# Tuning a minibinder against 5-carboxymethyl-2-hydroxymuconate isomerase

The target is 5-carboxymethyl-2-hydroxymuconate isomerase from Budvicia aquatica.

Target sequence: MPHIHISFTPNLPAQDNLETFALNLHHAISPVVASGVENFKSYILPLNRIVFGSNDKEKALLRIDIRMYAGRSDEVKQQVAEIIINEAKKLFTDASCTTPTEISVEVRDIEKENSHSALIND

Starting binder: VDEEEEEISFYESYARSAENNAAAAAAARAIAQVLRENAKSGDSEGISELEQQLQEEIQQSDDETTKLILRVFLSRLQSMRRRRRHH

Predicted complex (target, then binder):
């Protein structure tokens, strides 16, 4: 069950496109990790404030954390990170996107035995 | 459900849901069609042609995400053929 956290600063350009970005990630990552698109969940998390190192408020941040069940190789995890970076860059190709933006990605494991879920009114 | 039917179902489901990547959706649709025809006729000539077409599309694509997806599709086809030759 891949879980994707998409955190962003209020000054992120193209933030109206983040739902489409998340759907694109689901379809691009699905075959690489051998998990159906229906198993993906993305969480779009607006951040109120951010502090960069020496407090540079002129930068935007897009942070993507993906967690998947353990057992995938380092090569698969690297391919996932590459997909996320490549798709994220597409958000900012419009000439009006001039804000310096950092894209940050981390791929992590979930221990399957620690993950529980239930369906209500199914 | 045998391995080939599961593989066809994967590609058909992918093609229906991958609206935002027309190239990947079209490739999945083509793969499902060829695999379905191979299951009916037993003729593997279409699979070999499909693999060649995928390699050409990978070379021609200028989108790195699309290349990765198509390479995974190609790897799945090649793996499936190797397993069937050893049975």
């Amino acid at each position: 069950m891949p879980h994707i956290h998409i955190s962003f600063t209020p000054n992120l350009p193209a933030q109206d496109n983040l739902e489409t970005f998340a759907l694109n990630l689901h379809h691009a990552i699905s075959p690489v990790v051998a998990s159906g698109v229906e198993n993906f969940k993305s969480y779009i998390l607006p951040l109120n404030r951010i502090v960069f190192g020496s407090n540079d408020k002129e930068k935007a941040l897009l942070r993507i954390d993906i967690r998947m069940y353990a057992g995938r190789s380092d090569e698969v995890k690297q391919q996932v990170a590459e997909i996320i970076i490549n798709e994220a860059k597409k958000l900012f190709t419009d000439a009006s996107c001039t804000t310096p933006t950092e894209i940050s990605v981390e791929v992590r494991d979930i221990e399957k035995e620690n993950s529980h879920s239930a369906l209500i009114n199914d | 459900v045998d391995e080939e039917e599961e593989e066809i179902s994967f590609y058909e489901s992918y093609a229906r849901s991958a609206e935002n990547n027309a190239a990947a959706a079209a490739a999945a649709r083509a793969i499902a069609q060829v695999l379905r025809e191979n299951a009916k006729s037993g003729d593997s000539e279409g699979i070999s042609e499909l693999e060649q077409q995928l390699q050409e599309e990978i070379q021609q694509s200028d989108d790195e995400t699309t290349k990765l997806i198509l390479r995974v599709f190609l790897s799945r086809l090649q793996s499936m053929r190797r397993r069937r030759r050893h049975h």

Every structure and binding outcome below was predicted by computer, not measured.

## 1. Tyr14Gln + Asp63Phe + Ile69Leu

This variant was a predicted loss against the starting design. It changed the binder's first helix, a loop and its fourth helix. Neither design could be placed reliably on the target, so contacts could not explain the difference.

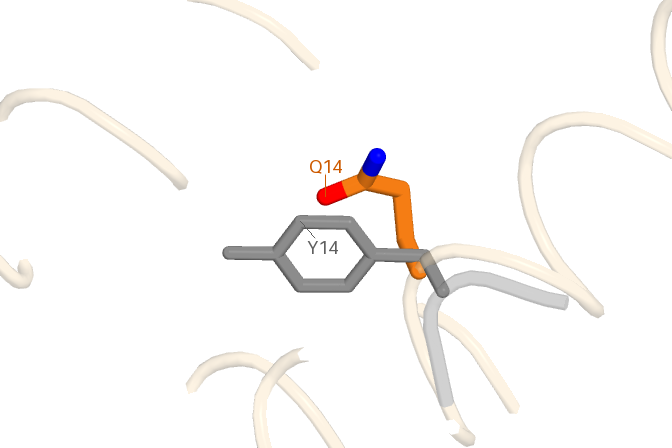
Tyr14Gln, with the old binder laid onto the new pose; close-ups show old side chains in gray, new ones in orange and target residues in blue, though none is near enough here. Throughout, dashed lines are the polar contacts of just the one model drawn; a bond that most other predictions lack is treated as absent in the text.

## 2. Glu64Ala + Thr65Ile + Val72Ile

These mutations, all in helix 4, were expected to hurt. They made the helix more hydrophobic, but the binder's placement remained uncertain and the starting design stayed the running best.

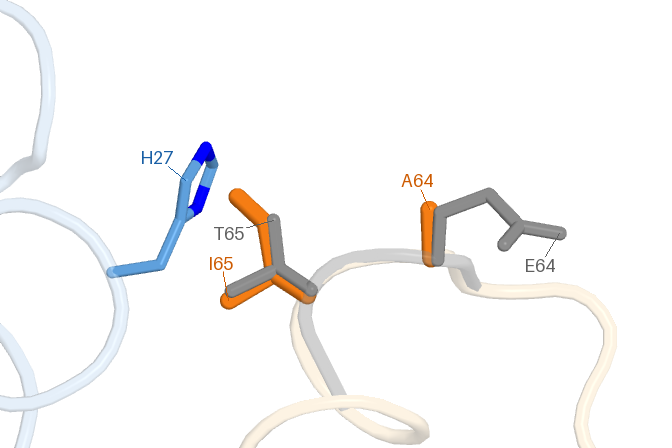
Thr65Ile and Glu64Ala with target His27, the old binder laid onto the new pose.

## 3. Val72Ala

Val72Ala produced a large predicted gain and became the running best. The binder now had a well-defined position, with Ala72 in helix 4 resting against the target's Pro31 and Val32. Alanine is smaller than valine and more comfortable in a helix, so it may have let the two surfaces close together.

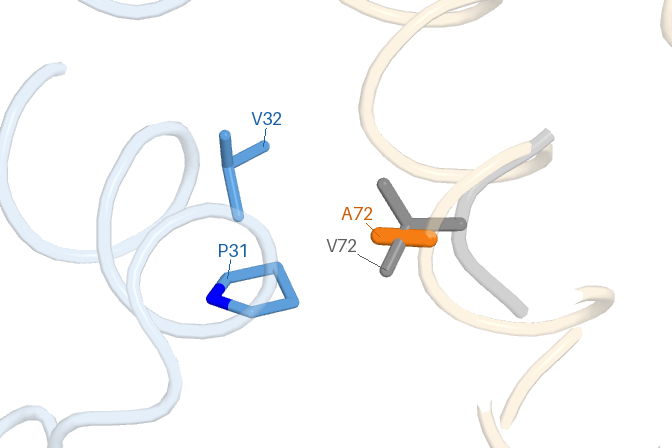
Val72Ala with target Pro31 and Val32.

## 4. Ser17Thr + Ile31Val + Ile69Thr

Together, these were expected to hurt badly. In helix 1, Thr17 kept serine's hydrogen bonds and packing with target His27, while binder position 31 in helix 2 stayed off the interface. In helix 4, Ile69 had nestled against target Ala28 and Pro31, which threonine only grazed. The binder's Asp63 also lost a hydrogen bond to target Asn86, and a few new contacts elsewhere evidently did not compensate.

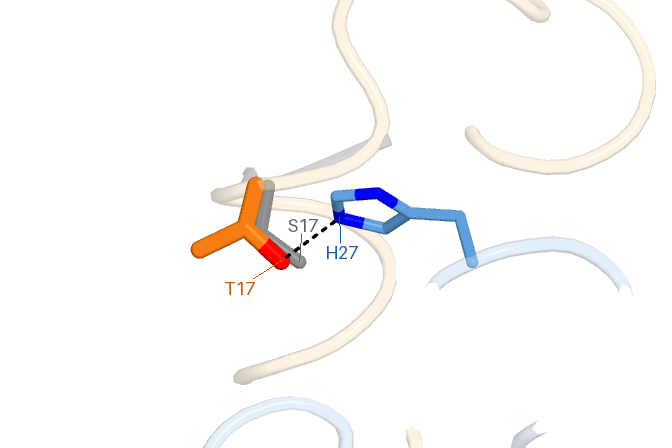
Ser17Thr with target His27.

## 5. Ile69Thr

Alone, Ile69Thr gave a large predicted loss, enough to account for the previous result. Threonine again made only glancing contact with target Ala28 and Pro31, although binder Phe10 picked up Pro31. Trading isoleucine's ethyl branch for a hydroxyl probably left this nonpolar patch poorly covered.

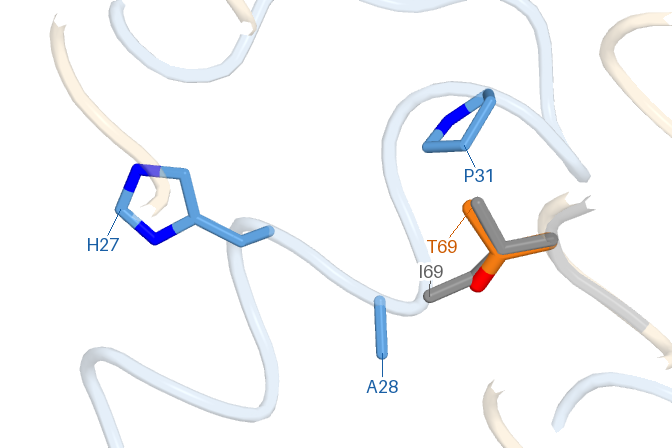
Ile69Thr with target His27, Ala28 and Pro31.

## 6. Leu68Ile + Phe73Met + Ser79Glu

This helix 4 trio was a predicted gain, and all three mutations were carried forward. Ile68 kept leucine's contacts with target Gln79 and Ile83 and added Glu82. Met73 took over from phenylalanine against target Pro31, while binder position 79 stayed clear of the target.

Elsewhere, binder Phe10 settled against target Pro31, Ala34 and Ser35. Binder Ser17 lost one hydrogen bond to His27, Ala18 lost contact with that histidine, and Asp63 lost its bond to Asn86. Broader packing may have outweighed these costs, but no single mutation could take the credit.

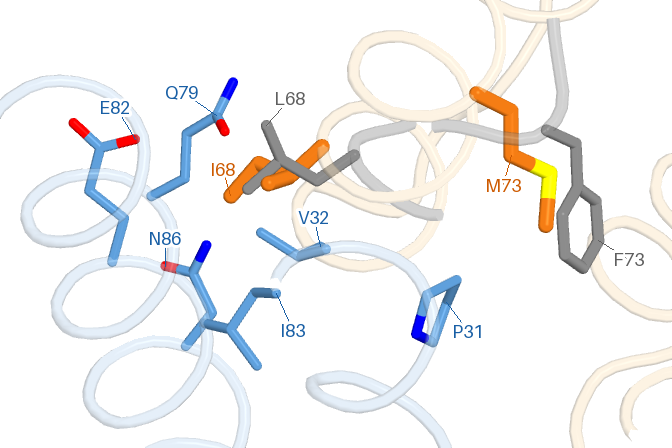
Leu68Ile and Phe73Met with target Pro31, Val32, Gln79, Glu82, Ile83 and Asn86.

## 7. Ser13Asn

Ser13Asn left the prediction essentially unchanged and was not kept. Although it sat in helix 1 beside the interface residue Tyr14, neither polar side chain made lasting contact with the target.

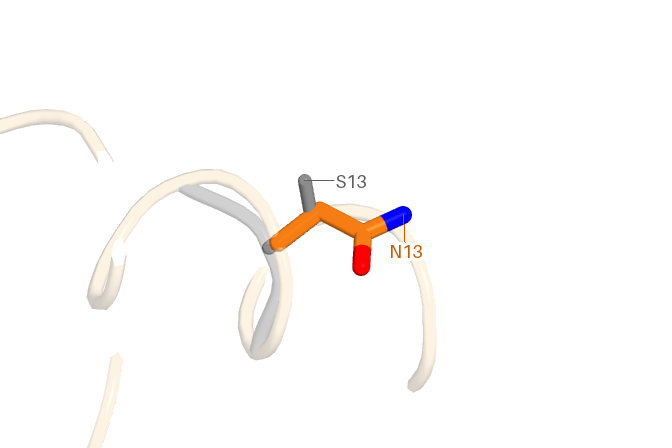
Ser13Asn, with no target residue close enough to draw.

## 8. Asn20Gln + Leu50Ala + Ile69Thr

The combination was expected to hurt. The binder's loop residue Asn20 had hydrogen-bonded to target Asn24, whereas the longer glutamine merely brushed Leu23, Asn24 and His27. Position 50 in helix 3 was off the interface before and after.

This time Thr69 lay against target Pro31 and hydrogen-bonded to the backbone of Ala28, which may have softened the loss of isoleucine. Binder Phe10 also slipped off target Ala34, and binder Glu64 approached the similarly charged Glu82 of the target. The blame could not be divided.

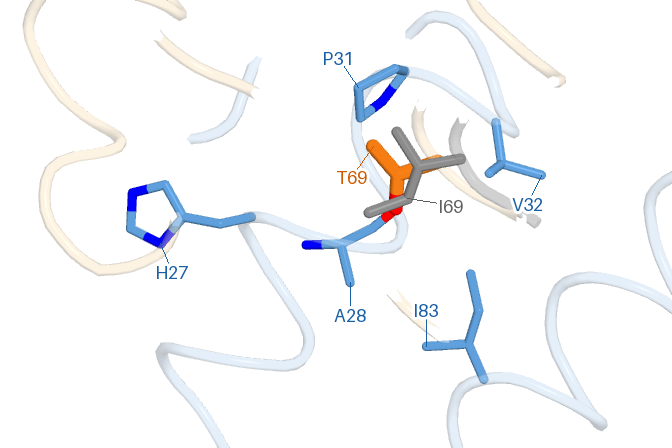
Ile69Thr with target His27, Ala28, Pro31, Val32 and Ile83.

## 9. Ile68Pro

A large predicted loss followed Ile68Pro. Isoleucine had leaned on target Gln79, Glu82 and Ile83, but with proline the binder no longer docked convincingly. Proline cannot donate a backbone hydrogen bond, so it probably distorted helix 4 as well as removing a useful side chain.

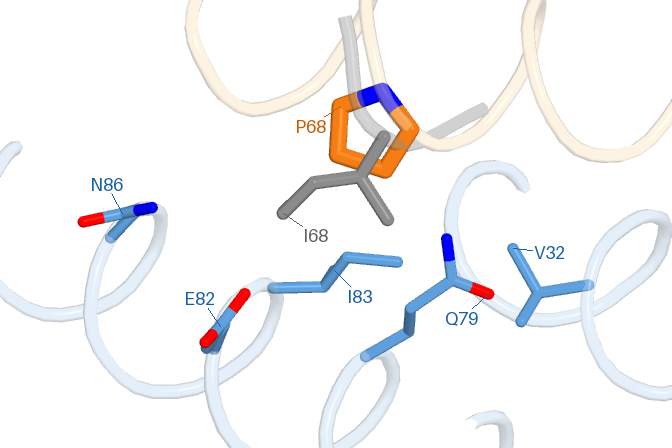
Ile68Pro with target Val32, Gln79, Glu82, Ile83 and Asn86.

## 10. Ser41Asn

Ser41Asn was predicted to be neutral, and the running best stood. This helix 2 position had no persistent contact with the target as either serine or asparagine.

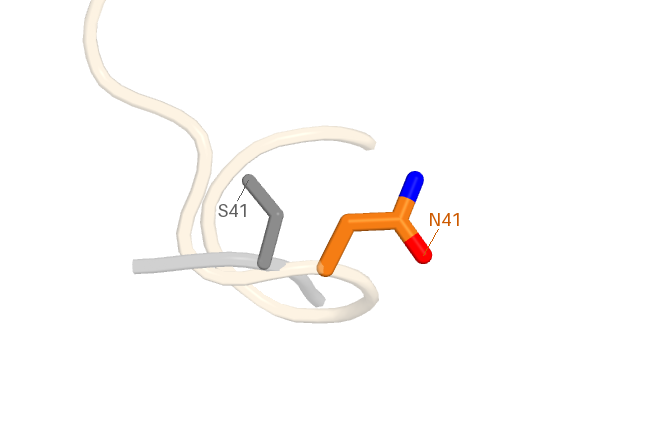
Ser41Asn, with no target residue within drawing range.

## 11. Ile68Met

Ile68Met was expected to hurt. Methionine reached the same target residues, Gln79, Glu82 and Ile83, but binder Thr65 lost its contact with Ile83 while binder Ala18 regained His27. The longer, more flexible side chain may have seated helix 4 less snugly. Touching the same partners did not guarantee the same fit.

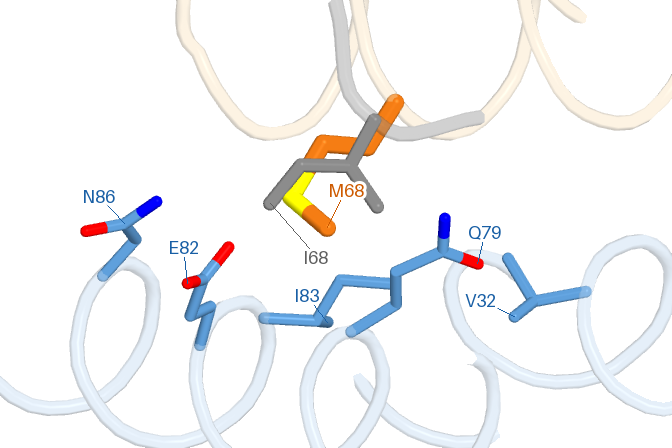
Ile68Met with target Val32, Gln79, Glu82, Ile83 and Asn86.

## 12. Glu64Pro

Glu64Pro brought no real predicted change and was left behind. Both residues only skimmed target Asn86. Unlike position 68, this one sat at the very start of helix 4, where proline's missing backbone hydrogen usually matters little.

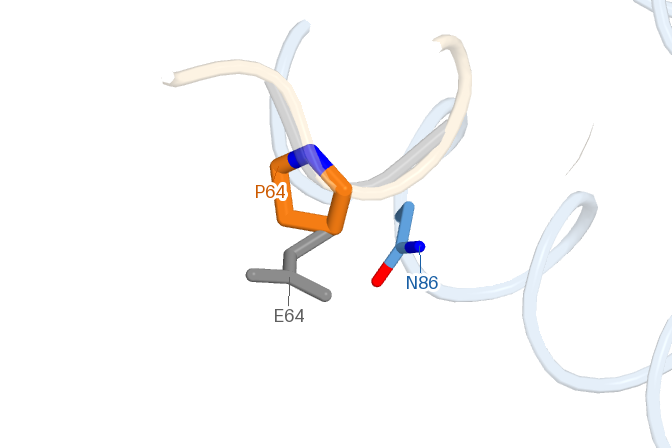
Glu64Pro with target Asn86.

## 13. Ser17Ile + Ile68Leu + Ile69Phe

This set came out as a large predicted loss. The binder's placement became unreliable, leaving no counterpart to Ser17's backbone hydrogen bond with target His27 or to the packing of the two isoleucines. Leu68 had worked in an earlier running best, which cast more suspicion on the other two mutations. Phenylalanine may have been too bulky beside target Ala28 and Pro31, and Ile17 may have crowded His27.

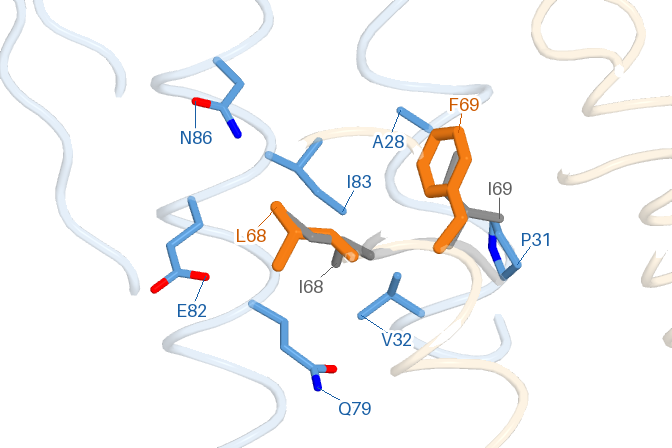
Ile68Leu and Ile69Phe with target Ala28, Pro31, Val32, Gln79, Glu82, Ile83 and Asn86.

## 14. Asn20Asp + Asp63Lys + Ile69Asp

These mutations were expected to hurt severely, and no trustworthy binding arrangement emerged. Previously, Asn20 had bonded to target Asn24, and the loop residue Asp63 had formed a salt bridge with target Lys90 despite lying near Glu87. Lys63 reversed that charge, while Asp69 put a charge where isoleucine had covered target Ala28 and Pro31. Either could plausibly have been costly, but neither was tested alone.

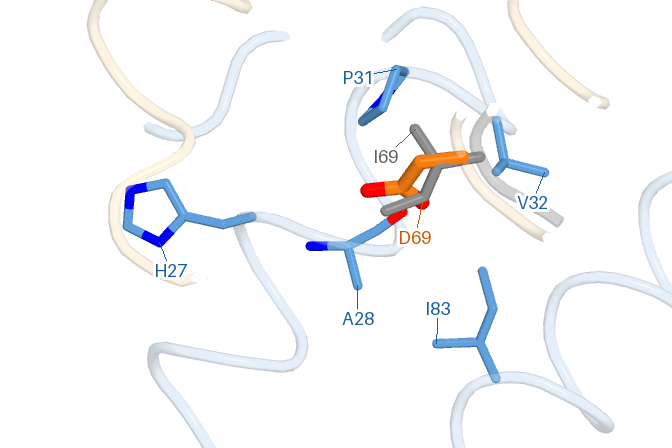
Ile69Asp with target His27, Ala28, Pro31, Val32 and Ile83, the variant laid onto the earlier design's pose.

## 15. Gln55Arg

The prediction hardly moved with Gln55Arg, which was not adopted. Neither side chain at this helix 3 position engaged the target, so the added charge had no evident partner there.

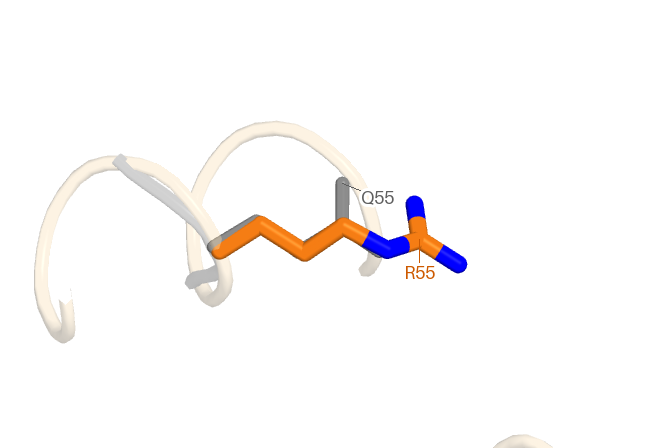
Gln55Arg, with no target residue near enough to show.

## 16. Phe10Met + Tyr14Phe + Glu64Ala

The result was a large predicted loss. Phe10 had spanned target Pro31, Ala34 and Ser35, but methionine held only Ala34. Tyr14 had hydrogen-bonded to the backbone of target His27 and lain across His27, Ser30, Pro31 and Val37. Lacking the hydroxyl, Phe14 lost that bond, kept Ser30 and Pro31, and shifted toward Ala34 and Ser35.

Ala64 made closer contact with target Asn86, and binder Ser17 reached Val37. The weakened grip of the two aromatic positions was the likelier cause, though the mutations were not separated.

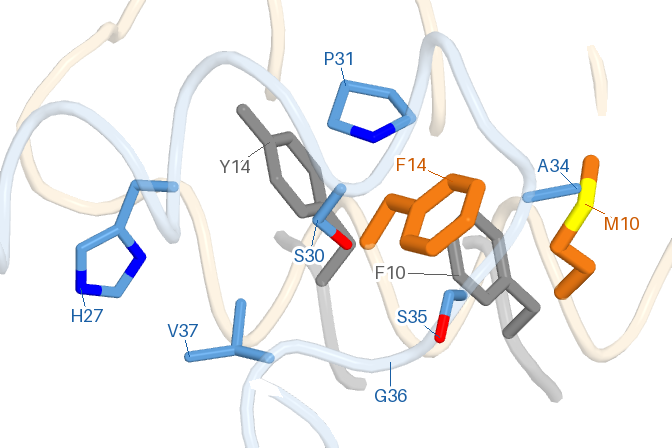
Tyr14Phe and Phe10Met with target His27, Ser30, Pro31, Ala34, Ser35, Gly36 and Val37.

## What this target wants

The overall best was variant 6, carrying Leu68Ile + Val72Ala + Phe73Met + Ser79Glu. It was a large predicted gain over the start, with a confidently modelled interface.

Final binder: VDEEEEEISFYESYARSAENNAAAAAAARAIAQVLRENAKSGDSEGISELEQQLQEEIQQSDDETTKIILRAMLSRLQEMRRRRRHH

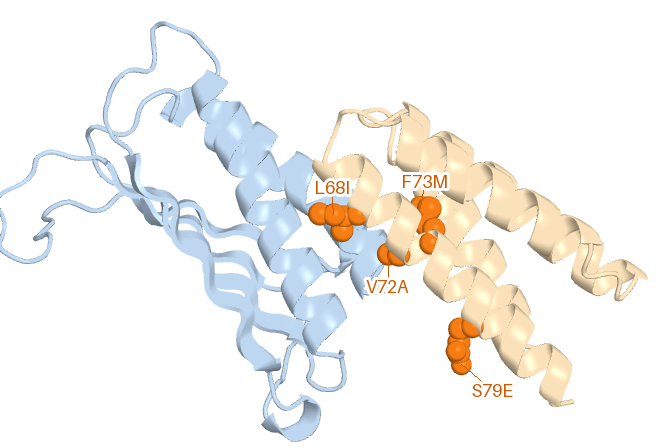
The final complex, with the target in pale blue, the binder in pale orange and side chains that differ from the start as orange spheres.

The predictions favor closely fitted nonpolar side chains on binder helix 4: a small Ala72 against target Val32, Ile69 over Ala28 and Pro31, and Ile68 against Gln79, Glu82 and Ile83. Met73 also covered Pro31, though its benefit was never isolated.

On helix 1, they favor the aromatic Phe10 and Tyr14 around target Pro31, with tyrosine's hydroxyl bonding to the His27 backbone. Polar pairs completed the interface: binder Ser17 with target His27, Asn20 with Asn24, Thr65 with Glu87, and Asp63 with Lys90. These positions were only changed in combinations, so their individual worth is less certain.

The clearest things to avoid are valine at binder position 72, threonine at 69, and proline or methionine at 68. Charge or extra bulk at 69 also appeared only in losing variants. The substitutions tried at positions 13, 41 and 55, which made no steady contact with the target, had little predicted effect.